# Side-chain swaps in a minibinder for a sigma-70 factor

The target is the RNA polymerase sigma-70 factor of Sinomicrobium sp. N-1-3-6.

Target sequence: MRETVSTGSEQDYFTITARSFSQLYENYWKQVFGICYHYTGDTAVAQELTQNIFESLWKRRRTLQIMGEVKKYLFKAAKLAVNEYFRNKYLHQEHLKALETVPADINDTEEKVHYDQLTEEIEQLLARMPEKTQEIYNLKYEQGAPQKEIAKSMDISEKAVEYHLHKATRFLRLHLVDFR

Starting binder: MSDEEQERLIRELARQRGVELDEDDVELIRSMARRLARKEGVEVNPETVIRAFRIIYNILFRREERRARRRR

Here is the predicted structure of the unmutated complex.
Amino acid sequence: MRETVSTGSEQDYFTITARSFSQLYENYWKQVFGICYHYTGDTAVAQELTQNIFESLWKRRRTLQIMGEVKKYLFKAAKLAVNEYFRNKYLHQEHLKALETVPADINDTEEKVHYDQLTEEIEQLLARMPEKTQEIYNLKYEQGAPQKEIAKSMDISEKAVEYHLHKATRFLRLHLVDFR
Amino acid sequence: MSDEEQERLIRELARQRGVELDEDDVELIRSMARRLARKEGVEVNPETVIRAFRIIYNILFRREERRARRRR
């Protein structure tokens, strides 16, 4: 079984194995959670959506074809999961009461504390960035503005917007991904 | 910790939670345990296996188990 191979020549797709899944999870779960939390504002919902994404990835590993960068697949999956959550929320409002109550079969206080701490860390790290970088990050990821519109509103080039987003993402990655 | 010891612990943890694991699930948990151990600069030990099990259990089994139990 071939693990991660990306050549861009033939079938350029990513293969999910125990090893690649473990690596994907470690590398990206915080960012997937961050996207889900950004849109829902609810730690428990964001945790559930994040877990569903990775569960689906593992369960469908033998039939799933991920073309291109797996990071982009995961981020798209996060946005789709958020959209589906809100669609279901509005279609089945009587079920909203049950979903607002976190399932308590297993009260995993350690895991809940972990996600709450991550959310707080993201907010604290964002506050430490230069003001322009913070504003561009918020427009992109909190408000969903396209880079072209961010560039126009900030009176800078699209390349400058990309530069700021890269710096913000790299800063978050360096300080959130604690390999200790 | 040997591979057999890791698998034995993993299956015991699963039994305690009422979950059956296939061989791919066991290998996934072992792979996660190796990553956690490497991140901490230690060899795989019971603590890393237990943490790996918890991570994978919450991803794959906690939600599915609840759905199966609630219906029907």

All structures and binding changes here are computed predictions of how each variant meets the target, not measurements.

## Helices 2 and 3

Round 1. The starting binder, the first baseline, has no reliable placement on the target, so Glu27 in its helix 2 and Arg54 in helix 3 have no known partners. What does E27D+R54F do?

Result: The pair underperforms in silico and is dropped. The placement stays uncertain, and the effects of the shorter acid and the new aromatic ring cannot be separated.

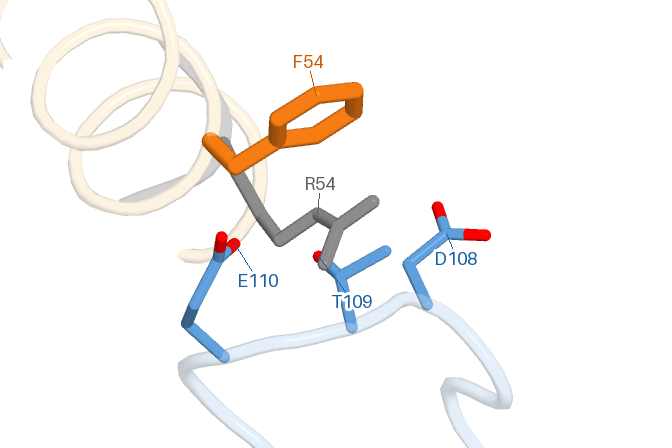
R54F near target Asp108, Thr109 and Glu110, with the old side chain gray, the new one orange and target residues blue. Each close-up shows one of several predicted models, with close polar atoms joined by dashes; the discussion ignores those that don't recur across predictions.

Round 2. Binder Arg38, in helix 2, also has no known partner. How does the charge reversal R38E fare?

Result: It outperforms the start in silico and becomes the baseline. The binder now settles into a pose, though Glu38 makes no lasting target contact. Reducing the binder's positive charge may help indirectly.

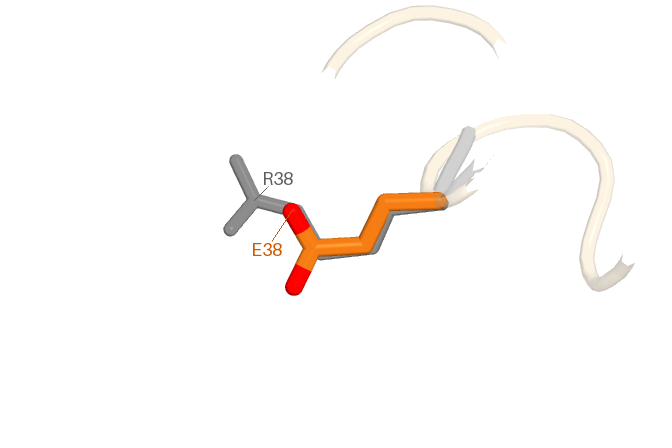
R38E, with the old binder laid onto the new pose and no target residue close enough to draw.

## Helix 1 and the tail

Round 3. Arg17, in the binder's helix 1, has no consistent contact with the target. What follows from R17Y?

Result: In silico, the tyrosine outperforms the baseline and is carried forward. It grazes target Pro146 and Glu149, while binder Glu27 loses its contact with target Ala18. A ring with a hydroxyl plausibly suits a spot offering both a proline surface and a carboxylate.

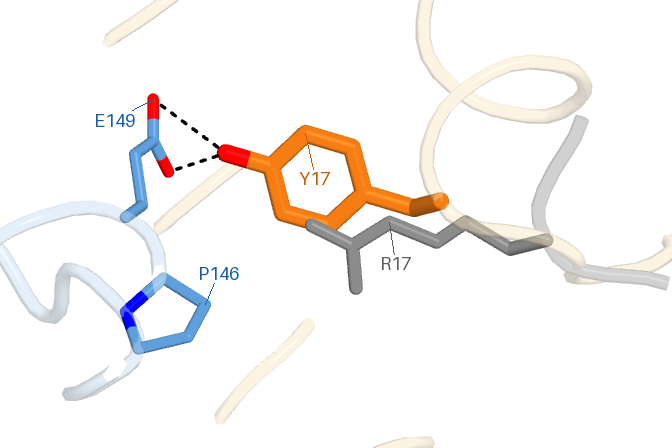
R17Y with target Pro146 and Glu149.

Round 4. Arg72 ends the binder chain and holds nothing on the target. Does R72Q matter?

Result: The variant roughly matches the baseline in silico and is not kept. Gln72 finds no partner either, and although binder Glu27 regains target Ala18, that brings no evident benefit.

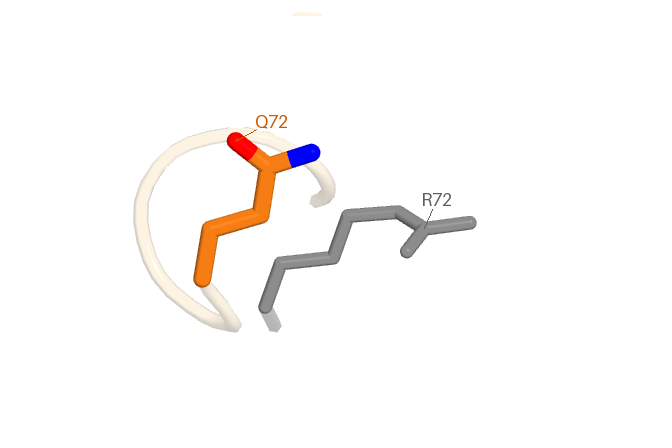
R72Q, with no target residue close enough to draw.

## The face toward target Trp58 and Ser22

Round 5. Leu60, in the binder's helix 3, rests against target Glu55 and Trp58. What happens with L60W?

Result: It underperforms in silico by a wide margin and is discarded. The binder no longer has a dependable placement. The likely reason is size, since a bulky, rigid indole may not fit where leucine sits between the helices.

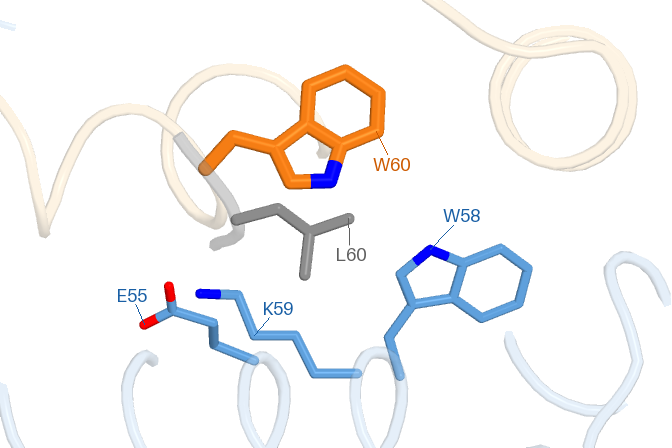
L60W with target Glu55, Trp58 and Lys59.

## The ends of the binder

Round 6. Neither Ser2, in the binder's opening loop, nor Arg70, late in helix 3, stays in touch with the target. How does S2P+R70A compare?

Result: Together the swaps outperform the baseline in silico, and both are kept. Neither new residue engages the target, so contacts do not explain the gain, and neither swap can be credited alone.

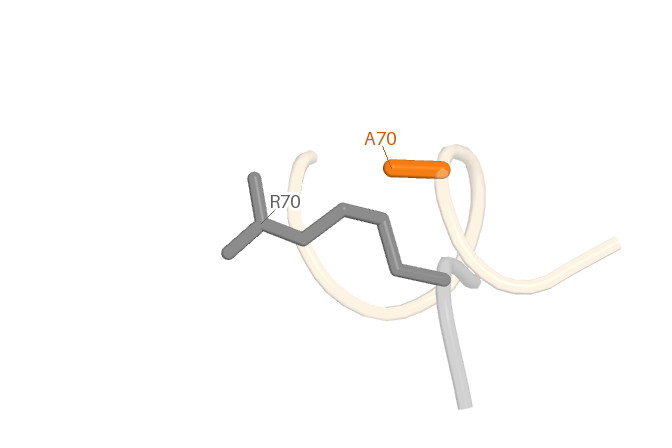
R70A, with the old binder laid onto the new pose and no target residue close enough to draw.

## The middle of helix 2

Round 7. Binder Ser31 lies against target Ala18 and hydrogen-bonds to its backbone and to target Ser22. What is the effect of S31A?

Result: Alanine underperforms heavily in silico, so serine stays. The model can no longer place the binder with confidence. Because the swap removes only a hydroxyl, those hydrogen bonds probably anchor helix 2.

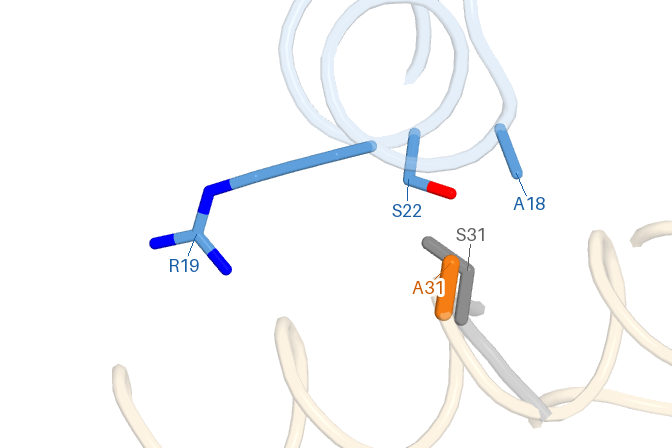
S31A with target Ala18, Arg19 and Ser22.

Round 8. One turn along, binder Arg34 has no regular partner on the target. What does R34Q bring?

Result: This variant outperforms in silico and takes over as the baseline. Gln34 itself stays out of the interface, but contacts appear elsewhere. Binder Ser31 hydrogen-bonds to the backbone of target Arg19, binder Arg54 forms a salt bridge with target Glu149, and binder Ile55 meets target Gln143. Shedding a spare positive charge may let the binder seat better.

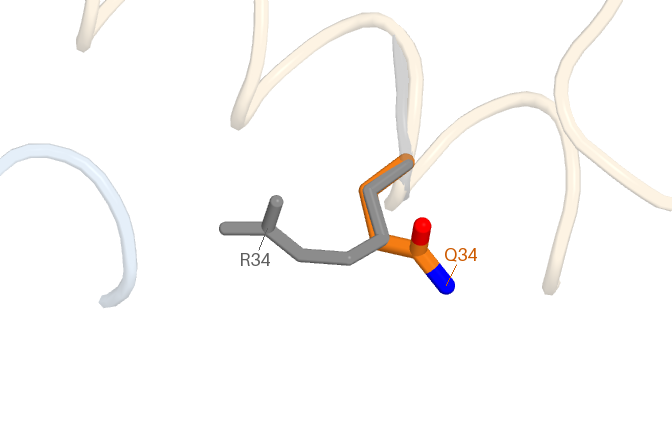
R34Q, with the old binder laid onto the new pose and no target residue close enough to draw.

## The arginines of helix 3

Round 9. Binder Arg66 only brushes target Gln51. How does R66F do?

Result: It underperforms sharply in silico and is set aside. Phe66 leans on target Glu48 and Leu49, and binder Asp24 reaches target Arg61. However, salt bridges break between binder Glu64 and target Lys59 and between binder Arg67 and target Glu55. The ring may pull the helix end away from these partners, costing more than it adds.

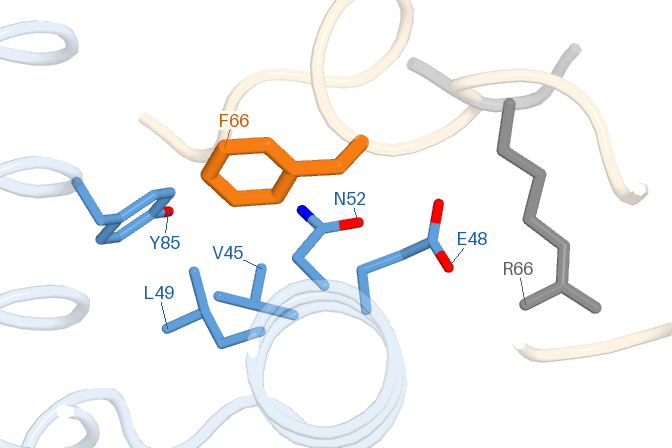
R66F with target Val45, Glu48, Leu49, Asn52 and Tyr85, the old binder laid onto the new pose.

Round 10. Binder Arg54 lies on target Ala145 and pairs with Glu149, while binder Arg72 remains free. What comes of R54Q+R72Q?

Result: The combination underperforms in silico, by a lot, and neither swap is kept. Gln54 only skims target Gly144, Ala145 and Glu149, Gln72 engages nothing, and binder Arg67 loses its salt bridge to target Glu55. Since R72Q made little difference on an earlier baseline, the lost charge at position 54 is the likelier cause.

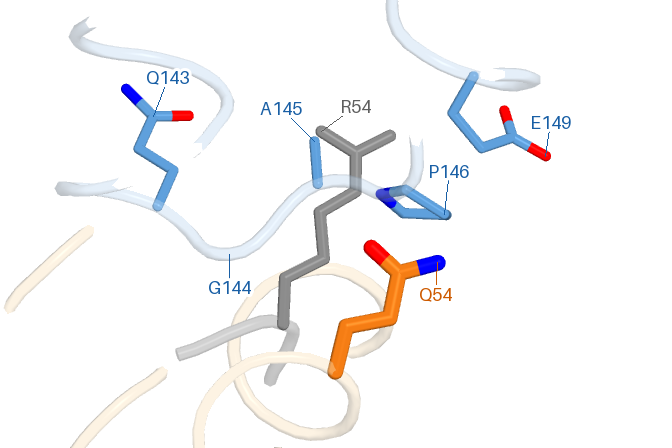
R54Q with target Gln143, Gly144, Ala145, Pro146 and Glu149.

Round 11. Binder Arg63 hydrogen-bonds to target Asn52 and the backbone of Glu48, lies along Gln51 and forms a salt bridge with Glu55. Where does R63Q leave the design?

Result: Glutamine underperforms arginine in silico, and the baseline stands. Of those contacts, Gln63 keeps only the bond to target Asn52, although binder Met32 now touches target Glu26. A shorter, neutral side chain apparently cannot span this polar, acidic patch.

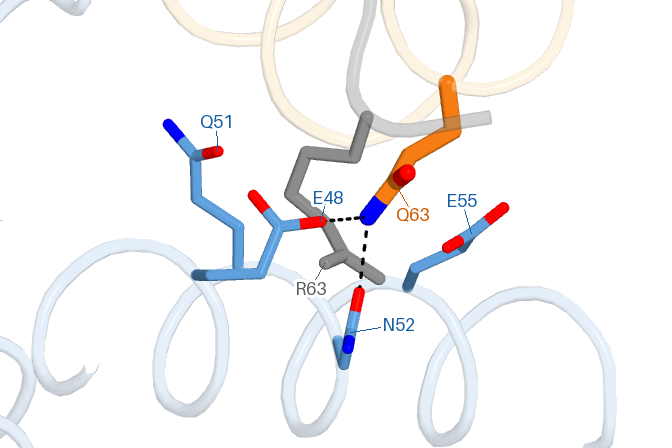
R63Q with target Glu48, Gln51, Asn52 and Glu55.

## The face toward target Glu26

Round 12. Arg35, in the binder's helix 2, stretches across target Ser22, Gln23 and Glu26 and hydrogen-bonds to Asn27. What does R35V change?

Result: In silico it underperforms severely and is not adopted. Val35 touches target Arg19, Ser22, Gln23 and Glu26 but cannot bond to Asn27. Binder Ser31 loses its bonds to the target backbone, and binder Arg51 leaves target Gln143. New salt bridges, from binder Glu38 to target Arg19 and binder Arg66 to target Glu48, do not compensate. The short, branched valine probably unseats helix 2.

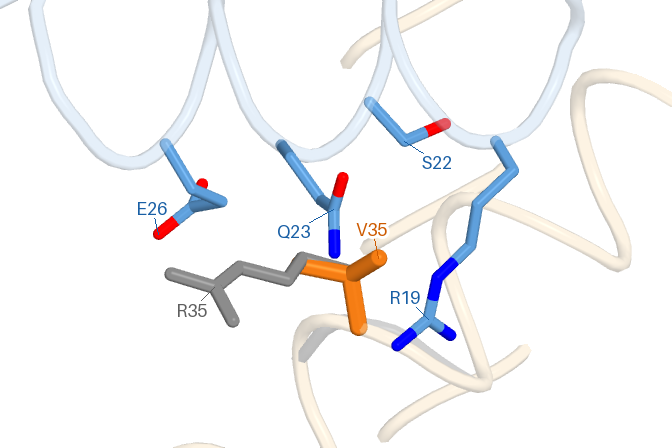
R35V with target Arg19, Ser22, Gln23 and Glu26, the old binder laid onto the new pose.

## The patch from target Gln143 to Glu149

Round 13. Arg51, in the binder's helix 3, sits against target Gln143. How does R51S perform?

Result: Serine underperforms greatly in silico, so arginine remains. Ser51 has no stable target contact, and the salt bridges from binder Arg54 to target Glu149 and binder Arg67 to target Glu55 disappear. Arginine's long reach may help keep the whole helix aligned.

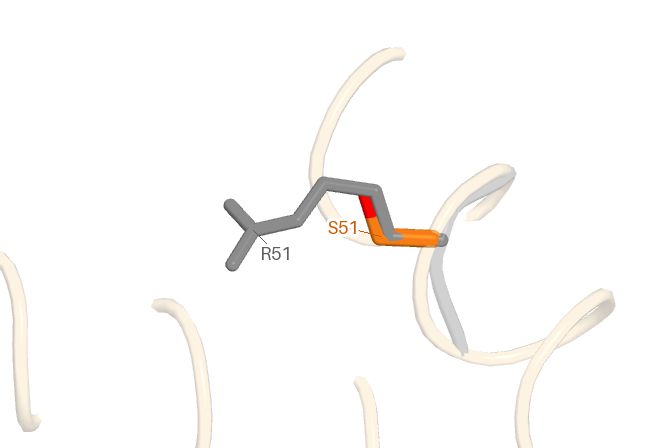
R51S, with the old binder laid onto the new pose and no target residue close enough to draw.

Round 14. What happens when binder Arg54, the partner of target Ala145 and Glu149, is made hydrophobic by R54I?

Result: The swap underperforms in silico by a large margin and is dropped. The pose shifts, bringing Ile54 to target Leu118 and Leu176, and binder helix 1 to target Thr169 and Arg173. Binder Arg51 and Ile55 leave target Gln143, and binder Asn58 leaves Gly144. Without a charge to pair with Glu149, the binder seems to drift to a less favorable arrangement.

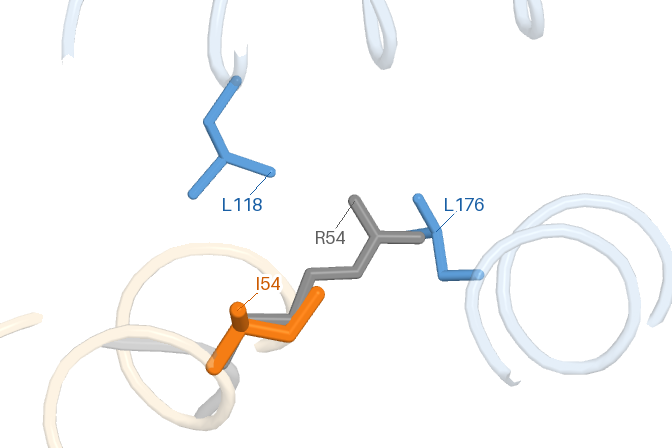
R54I with target Leu118 and Leu176, the old binder laid onto the new pose.

Round 15. Starting from the same contacts of binder Arg54 with target Ala145 and Glu149, what does R54Q do alone?

Result: It underperforms steeply in silico, leaving the baseline unchanged. Gln54 merely grazes target Gln143. Binder Leu36 loses target Glu26, while binder Arg66 gains a salt bridge to target Glu48. This swap alone is enough to account for the loss in round 10. With polar and hydrophobic replacements both faring poorly, position 54 probably needs arginine's charge and reach.

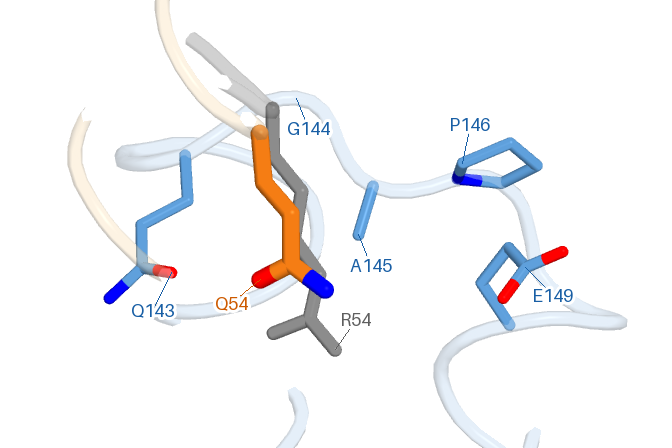
R54Q with target Gln143, Gly144, Ala145, Pro146 and Glu149.

## The whole interface

The best design comes from round 8 and carries S2P+R17Y+R34Q+R38E+R70A. It far outperforms the start in silico, and its interface is predicted with confidence.

Final binder: MPDEEQERLIRELARQYGVELDEDDVELIRSMAQRLAEKEGVEVNPETVIRAFRIIYNILFRREERRARARR

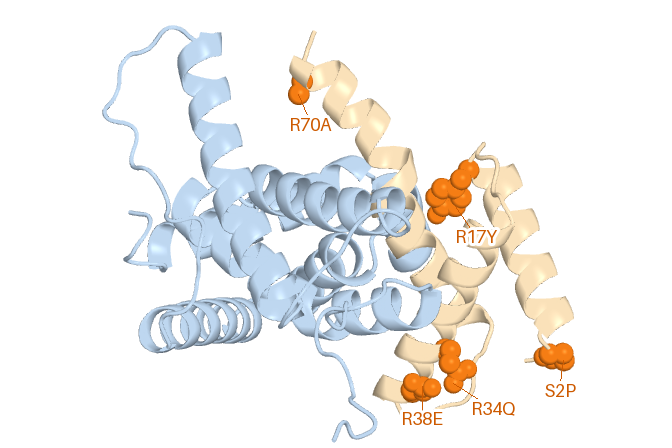
The final complex, with the target pale blue, the binder pale orange and side chains that differ from the start as orange spheres.

On helix 2, the predictions favor a small hydrogen-bonding side chain at binder position 31, where serine engages target Ala18, Arg19 and Ser22, and a long polar one at 35, where arginine reaches target Asn27. Binder Asp24 pairs with target Arg61 and Arg62, and binder Lys39 with target Glu26, though neither was varied.

Between the polar contacts, they favor moderately sized hydrophobic residues. Binder Leu28, Met32, Ile55, Ile59 and Leu60 together cover target Phe21, Tyr25, Phe54 and Trp58. Only position 60 was tested, and it prefers leucine to tryptophan.

On helix 3, they favor arginine at binder position 51 against target Gln143, at 54 against Glu149, and at 63 against Asn52 and Glu55. Binder Glu64 and Arg67 extend that network to target Lys59 and Glu55, and Tyr17 from helix 1 hydrogen-bonds to target Glu149.

The predictions disfavor large aromatics at binder positions 60 and 66, losing the hydroxyl at 31, and shortening or neutralizing the arginines that carry the interface. Arginines without a partner are the better ones to replace. Every retained round removes one, although the unchanged outcome at position 72 shows that this does not always help.